# Substitutions in an antibody against a Helicobacter methionine–tRNA ligase subunit

A lysine in one of the target's loops meets both chains of the starting antibody, forming a salt bridge with the light chain and a hydrogen bond with the heavy-chain backbone. The target is methionine–tRNA ligase subunit beta from Helicobacter, and the binder is an antibody Fv. All structures and outcomes here are computed, and none has been checked by experiment.

Target sequence: MGFLPKSFKQEQKRLKIEDFSKLEIRVGTVIKAEKVPKSSKLLCLQVDFGLETRQILSGIAKYYKPEELIGKQVCALVNLEPKKMLGLESEGMILTAGGVNHLKLIAPIGHINNGAHIE

Starting design: VH: EVQLVESGGGLVQPGRSLRLSCTASGFTIKKYSMSWVRQAPGKGLEWVAEIKLKEESQHTEYAESVKGRFTISRDDSKSIVYLQMNSLRTEDTALYYCTRGTPLIHLITGFPTYGMGVWGKGTTVTVSS VL: DIQMTQSPSSVSASVGDRVTITCRASQSVELDLNWYQQKPGKAPKLLIYAADLRPSGVPSRFSGSGSGTDFTLTISSLQPEDFASYFCQQSLNDPPTFGGGTKVEME

Predicted complex (target, then binder):
Amino acid sequence: MGFLPKSFKQEQKRLKIEDFSKLEIRVGTVIKAEKVPKSSKLLCLQVDFGLETRQILSGIAKYYKPEELIGKQVCALVNLEPKKMLGLESEGMILTAGGVNHLKLIAPIGHINNGAHIE
Amino acid sequence: EVQLVESGGGLVQPGRSLRLSCTASGFTIKKYSMSWVRQAPGKGLEWVAEIKLKEESQHTEYAESVKGRFTISRDDSKSIVYLQMNSLRTEDTALYYCTRGTPLIHLITGFPTYGMGVWGKGTTVTVSS
Amino acid sequence: DIQMTQSPSSVSASVGDRVTITCRASQSVELDLNWYQQKPGKAPKLLIYAADLRPSGVPSRFSGSGSGTDFTLTISSLQPEDFASYFCQQSLNDPPTFGGGTKVEME
């Protein structure tokens, strides 16, 4: 029934499954969380991925207090280049949804082993 | 197309008033903080005023140089932002831009911030004897 | 108010040059530092946000760095369309203050 106007054919970058396979996203448990000194927005997290623990900085301080995160599972992209911010190293990206207004952490619906691969 | 168009500038004598308008099209201003930024001839950018969205009680803030003389307001139903400028001085001479505050997030850390992502072309205010 | 100090105020450069502009805040602005480009006779355009991220459509030759009080904008290989004024802005605290600007002009 008809055709899409050319204006709906937006330039959208389409991925192959090989592009997704480049991402290494894993479940981890927050075992330590602290506010970053001199920051109102960053938390410094220690996240246990089973075979290793990583320090990850995340801009979630306005949405979560450190103490409520201890023991919680999160999803993280772990194969990014490390990044230094405010004198601290970050070795991953914590996945979130909802943006600035209604940010929520992404977690498995039920408990799963640390280091579980997300695919 | 997202667009901001300013109007109401002109030549006025010191002590007089002008009202600037900023008409938005292609989006609804009610979801955004809106600001005025000015630029004197040959000079840099100076933030003038901001009005927050209704969910933030439409809180207003002013640069110290204009506080008490300028009033920012918004009519979300018409998608218009106003700047009422009273007791104008020669140092208020500038090109006045309307801007939309855009919430932004650092893709890697989730660090929330704001930037002025949409600007009008400006309207010129000249205050001279 | 947080004062933003840019340097240099101007730079003369040729196409292909690497240009570095600095911005210093009077107190920490964490990562809340934006850069704007303003071509002559045009409105400013958001060039870099959150210290080091490019909005869609900004060429990769523009890069930002820094955190806290010291920030840098780098143009890795200057192009003819890059002759413009550049402004930093902190967006941590109201009022969101701008640096004094840096004019990049043809040598």

Binder residues carry the prefix H: or L: and are numbered sequentially along each chain, without an antibody numbering scheme. Unprefixed residues belong to the target. Each mutant is built on and compared with the incumbent, the best design so far.

## H:T109W

H:Thr109, in CDR-H3, rests against Met85 and makes a backbone-to-backbone hydrogen bond with Gly59. What would you expect tryptophan here to do to binding, if anything?

It is predicted to weaken it, so the starting design stays. The tryptophan cannot be placed reliably, which leaves its contacts unknown. Its large ring system may be hard to accommodate here.

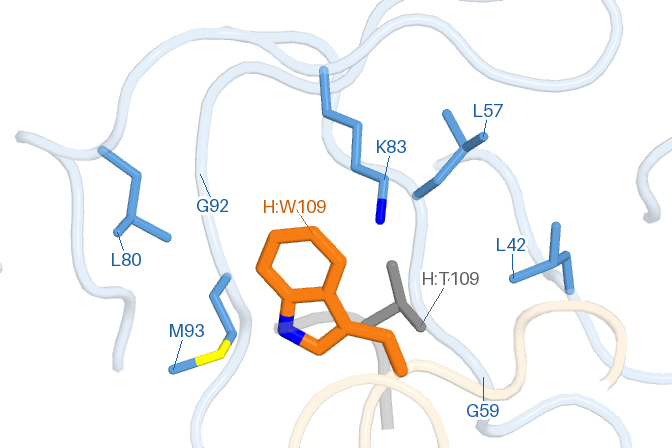
H:T109W near Leu42, Leu57, Gly59 and Lys83, with the old side chain gray, the new one orange and target residues blue. In every panel, a dashed line is a polar contact in that particular model; the text counts only contacts that most of the models share.

## L:E30I

L:Glu30, in CDR-L1, hydrogen-bonds to Ser39 and Ser40, including the backbone of Ser40. Is isoleucine likely to make the binder stickier?

No, the prediction is far less sticky, and the substitution is dropped. The new side chain's position is uncertain, but a hydrocarbon cannot accept hydrogen bonds as a carboxylate does, which plausibly explains the loss.

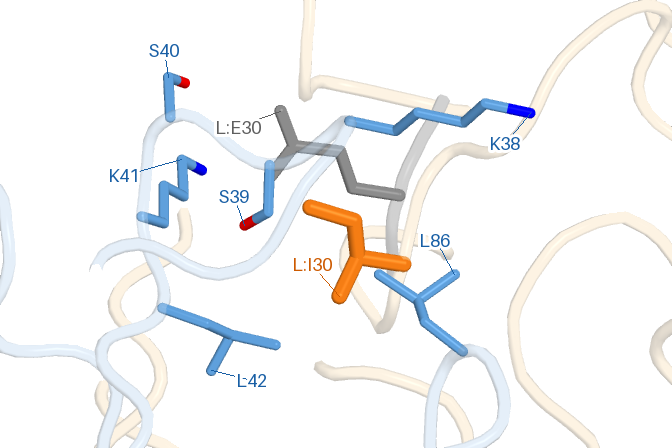
L:E30I beside Lys38, Ser39, Ser40 and Lys41.

## H:P112Y

H:Pro112, in CDR-H3, touches Lys41, Gly59 and Val100, and its backbone hydrogen-bonds to Lys41. A quick check on tyrosine here: gain, loss or wash?

A predicted gain, and this mutant becomes the incumbent. Tyrosine keeps the hydrogen bond and the contacts with Lys41 and Val100, but leaves Gly59. Elsewhere, H:His106 meets Lys83, H:Ile108 meets Leu80 and H:Phe111 meets Met85, while light-chain hydrogen bonds to Ser39 and Leu86 disappear. Removing proline's backbone constraint may let the loop settle more favorably.

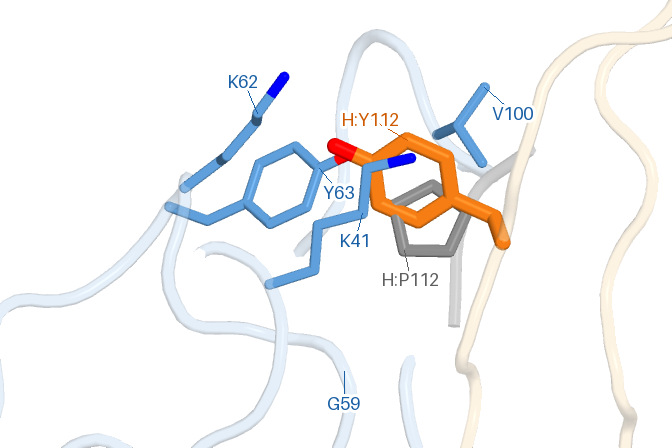
H:P112Y with Lys41, Gly59, Tyr63 and Val100.

## H:I105Q + H:I108Q

In the incumbent's CDR-H3, H:Ile105 touches Val100 and H:Ile108 touches Leu80. Before a double glutamine mutant goes on the order sheet, would you expect it to hurt binding?

No, it is predicted to help, and both substitutions are carried forward. H:Gln105 only grazes Thr96 and Leu103, while H:Gln108 lies against Leu80 and Lys83. Glutamine may suit these mixed surroundings by combining a nonpolar stem with a polar tip. Neighboring contacts also shift, and neither substitution can be credited alone.

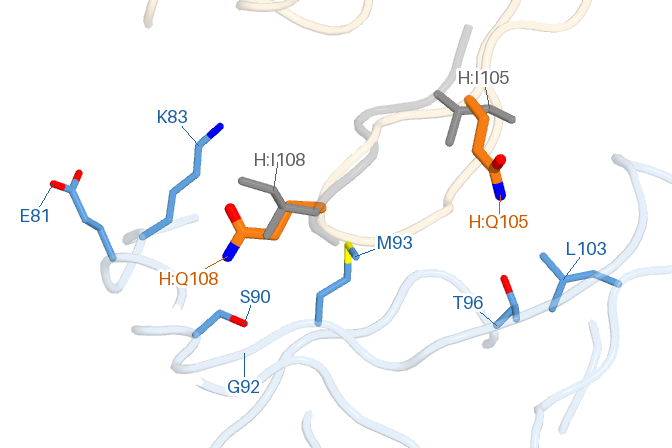
H:I105Q + H:I108Q with Glu81, Lys83, Met93, Thr96 and Leu103.

## H:F111Y

H:Phe111, in CDR-H3, sits against Lys41, Leu42 and Gly59. Does the tyrosine mutant represent an improvement in modelled binding?

No, it comes out about the same, so phenylalanine stays. Tyrosine retains Lys41 and Leu42 but loses Gly59. Its hydroxyl finds no hydrogen-bond partner on the target, which suggests that the shared aromatic ring does the work.

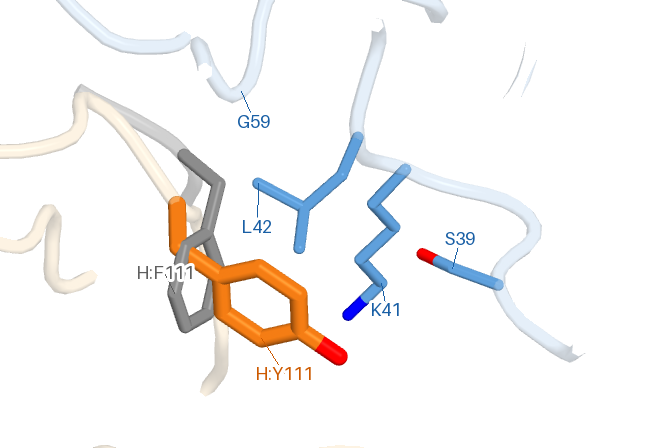
H:F111Y with Ser39, Lys41, Leu42 and Gly59.

## H:T109Y

H:Thr109 now touches Leu42, Leu57 and Met85 and still has its backbone bond to Gly59. What would you expect tyrosine to do to the strength of binding?

Essentially nothing, according to the prediction, and threonine remains. Tyrosine preserves those interactions and also reaches Lys83. This version of the loop apparently has room for the ring but gains little from it.

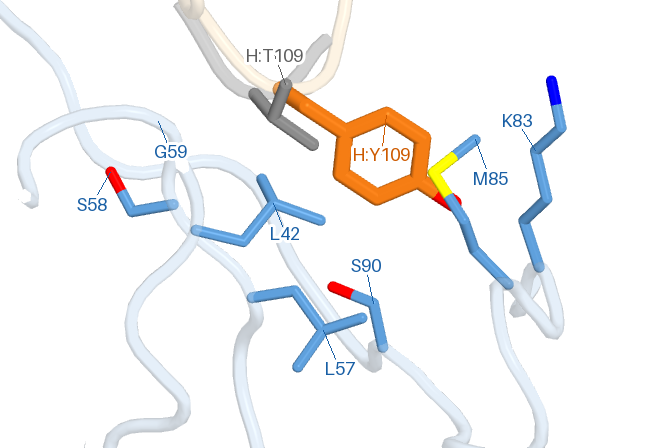
H:T109Y among Leu42, Leu57, Gly59, Lys83 and Met85.

## L:E30H

L:Glu30 lies along Lys38, Ser39 and Ser40, hydrogen-bonding to both the side chain and the backbone of Ser40. Is histidine likely to make the binder stickier?

No, it is computed to be less sticky, and the incumbent holds. Histidine still touches Lys38 and Ser39 but loses Ser40. Together with the isoleucine result, this suggests that the site favors a carboxylate, which can accept hydrogen bonds and complement the nearby lysines.

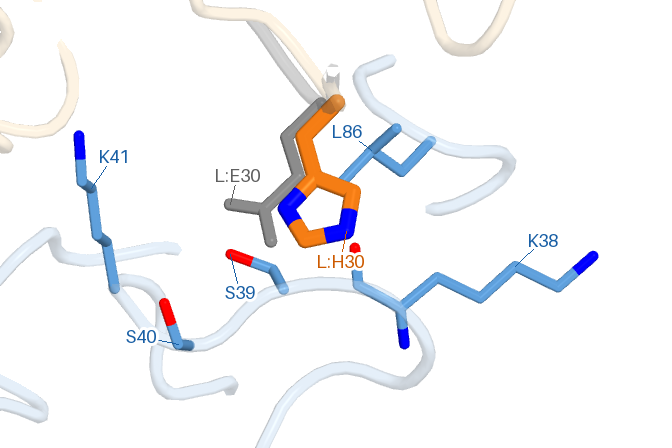
L:E30H beside Lys38, Ser39, Ser40 and Lys41.

## H:G110N

H:Gly110, in CDR-H3, makes only glancing contact with Gly59 and Leu103. Is asparagine here a gain, a loss or a wash?

It is a large predicted gain, giving a new incumbent. Asparagine hydrogen-bonds to Ser58, Thr96 and the backbone of Ile94, and rests against Gly59. Its amide, both donor and acceptor, probably satisfies polar groups that glycine could not reach. Nearby, H:Leu107 gains contact with Met93, H:Gln105 meets Val100, and H:Gln108 bonds to the backbone of Glu81.

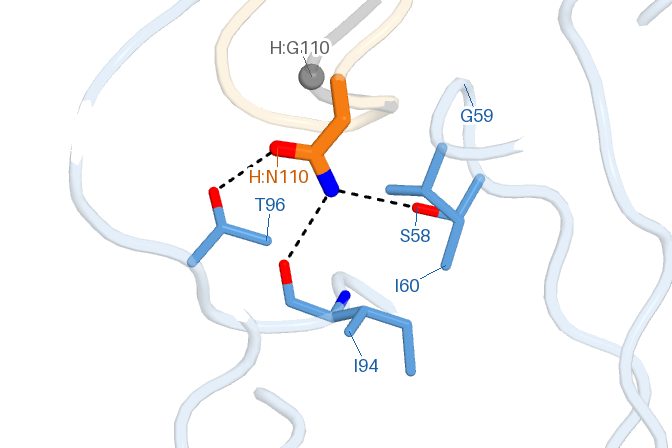
H:G110N with Ser58, Gly59, Ile94 and Thr96.

## H:T109Y alongside H:Asn110

With asparagine next door, H:Thr109 touches Lys83 and Met85 and keeps its bond to Gly59. Before ordering tyrosine in this background, should you expect it to hurt binding?

Yes, predicted binding suffers greatly, and the mutant is set aside. Tyrosine adds contacts with Leu42, Leu57 and Ser90 and a hydrogen bond to the Lys83 backbone. However, H:Gln108 loses its bond to Glu81, H:Asn110 leaves Gly59 and H:Gln105 leaves Val100. The ring that was tolerated earlier may now disturb a loop seated around the asparagine.

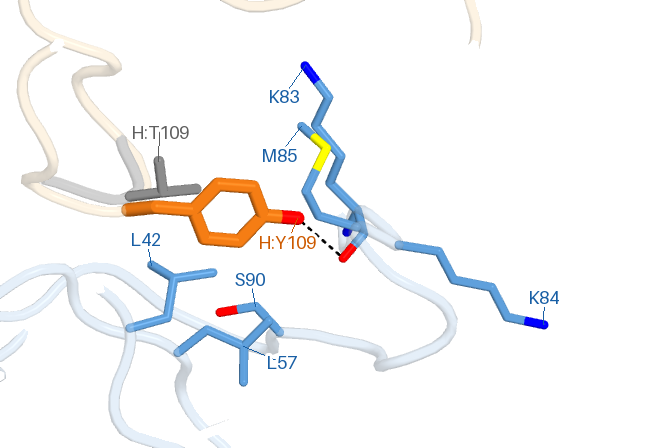
H:T109Y with Leu42, Leu57, Lys83, Met85 and Ser90.

## H:P103T

H:Pro103, early in CDR-H3, leans on Val100. Does the threonine mutant improve predicted binding?

No, it is a large regression, so proline stays. Threonine still touches Val100, but H:Gln105 loses that valine, H:Leu107 loses Met93 and H:Gln108 loses its bond to Glu81. Other contacts form, apparently without compensating. Proline's rigidity may hold the following residues in place.

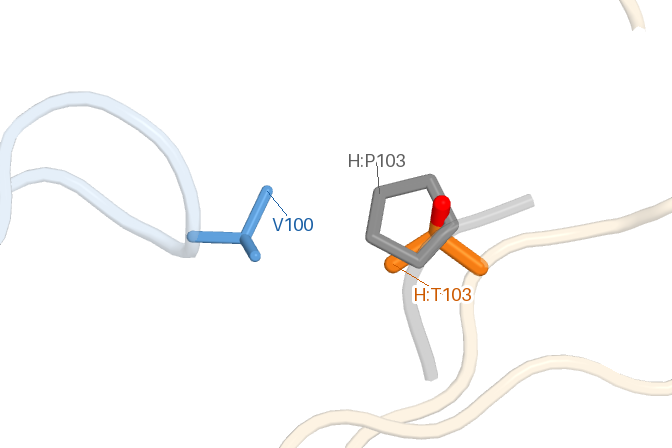
H:P103T next to Val100.

## L:L31I

L:Leu31, in CDR-L1, contacts Leu86. Is its isomer isoleucine likely to make the binder stickier?

No, the modelled binder is far less sticky, and leucine is kept. Isoleucine still reaches Leu86, yet heavy-chain contacts with Val100, Lys83 and Gly59 are lost. Branching closer to the backbone might shift the fit, though the local contacts do not explain so large an effect.

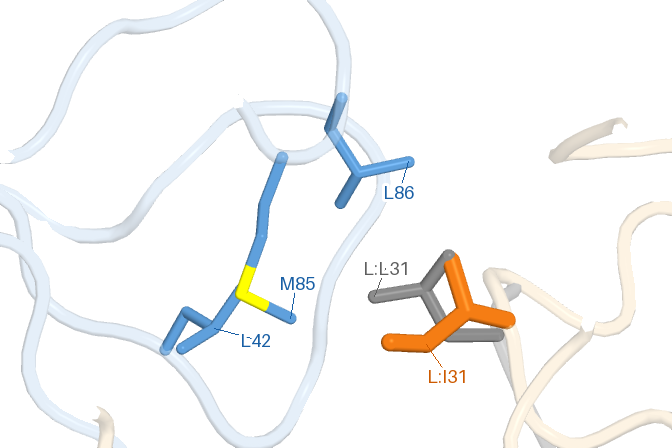
L:L31I with Leu42, Met85 and Leu86.

## H:L107P + L:L31I

H:Leu107, in CDR-H3, lies against Met93, and L:Leu31 against Leu86. With proline at the first position and isoleucine at the second, is it a gain, a loss or a wash?

It is a large computed loss, and neither substitution is kept. Proline only brushes Met93, while isoleucine leaves Leu86 and scarcely reaches Met85. Poorer hydrophobic contact may contribute, but L:L31I fares badly alone, so proline's share is unknown.

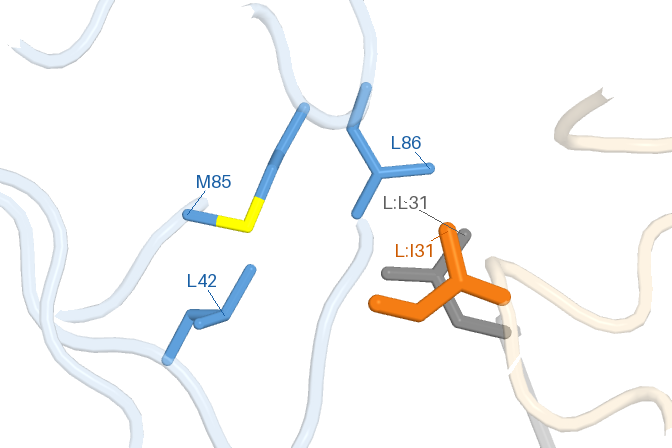
The L:L31I substitution of the double mutant, with Leu42, Met85 and Leu86.

## H:P103T + H:L107P

This pair replaces H:Pro103, which touches Val100, with threonine, and H:Leu107, which touches Met93, with proline. Before it goes on order, is it expected to hurt binding?

Yes, predicted binding falls sharply, and the incumbent stands. Threonine keeps Val100, proline has little contact with Met93, and H:Asn110 slips off Gly59. Moving a proline could reshape the loop, but H:P103T alone also causes a large drop, so H:L107P cannot be judged separately.

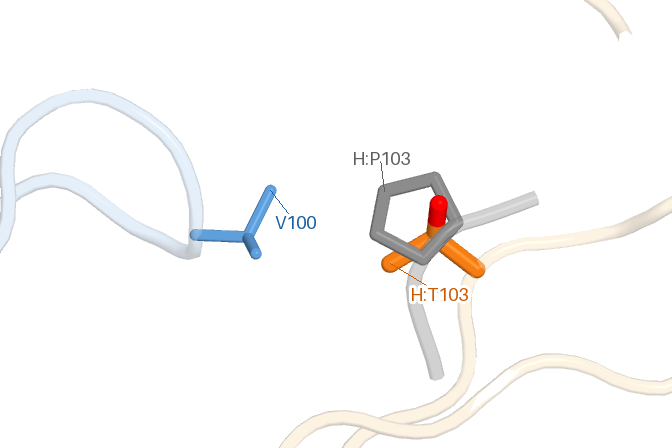
The H:P103T substitution of the double mutant, next to Val100.

## H:T109H

H:Thr109 contacts Lys83 and Met85, with its backbone bonded to Gly59. Would histidine represent an improvement in binding?

No, the prediction is a large regression, and threonine is retained. Histidine preserves those interactions, but H:Asn110 loses its hydrogen bond to Thr96 and its contact with Gly59. As with tyrosine in this background, a ring seems to unsettle the neighboring asparagine.

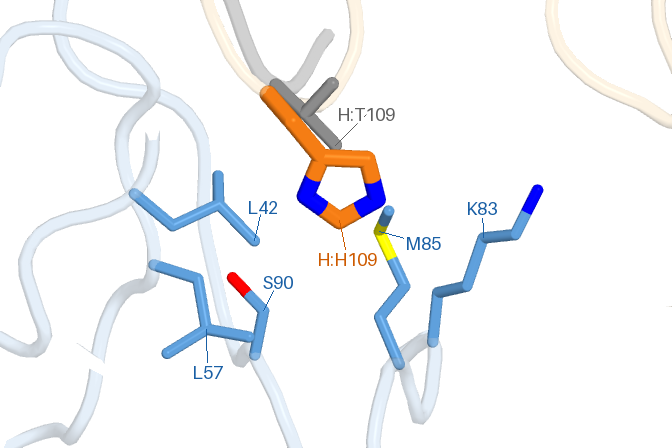
H:T109H with Leu42, Leu57, Lys83 and Met85.

## The resulting design

The best design carries H:I105Q + H:I108Q + H:G110N + H:P112Y. It is predicted to bind far better than the start, and its interface is modelled with confidence.

Final design: VH: EVQLVESGGGLVQPGRSLRLSCTASGFTIKKYSMSWVRQAPGKGLEWVAEIKLKEESQHTEYAESVKGRFTISRDDSKSIVYLQMNSLRTEDTALYYCTRGTPLQHLQTNFYTYGMGVWGKGTTVTVSS VL: DIQMTQSPSSVSASVGDRVTITCRASQSVELDLNWYQQKPGKAPKLLIYAADLRPSGVPSRFSGSGSGTDFTLTISSLQPEDFASYFCQQSLNDPPTFGGGTKVEME

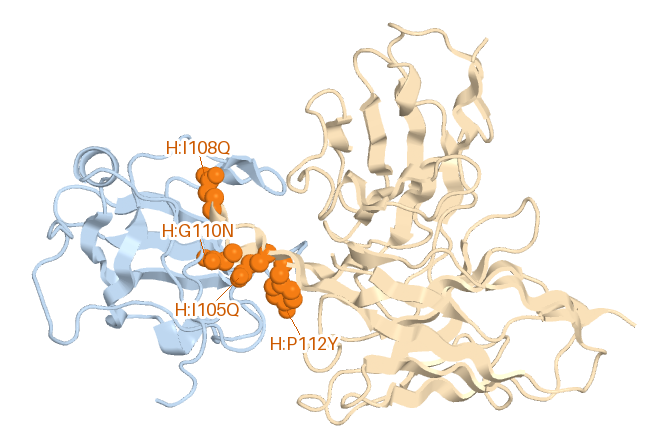
The whole final complex, with the target pale blue, the binder pale orange and the side chains that differ from the start as orange spheres.

## What this target wants from a binder

The predictions favor a CDR-H3 anchored by a small amide, with H:Asn110 bonded to Ser58, Thr96 and the Ile94 backbone. Beside it, they favor compact H:Thr109, whose backbone pairs with Gly59. An aromatic ring at H:111 suits Lys41 and Leu42, and tyrosine is preferred to proline at H:112, against Lys41, Tyr63 and Val100. Proline is preferred to threonine at H:103, and glutamines at H:105 and H:108 do better as a pair than isoleucines.

On the light chain, the predictions favor the carboxylate of L:Glu30 at Ser40 and the leucine at L:31 against Leu86. Salt bridges from L:Asp32 to Lys41 and from L:Asp52 to Lys83 appear in both the starting and final models, though no mutant tests them.

The computed results argue against rings at H:109 once H:Asn110 is present, against giving up the hydrogen bonds of L:Glu30, and against treating leucine and isoleucine as interchangeable at L:31. A substitution can keep or add contacts of its own and still lower predicted binding, so check what happens to its neighbors as well.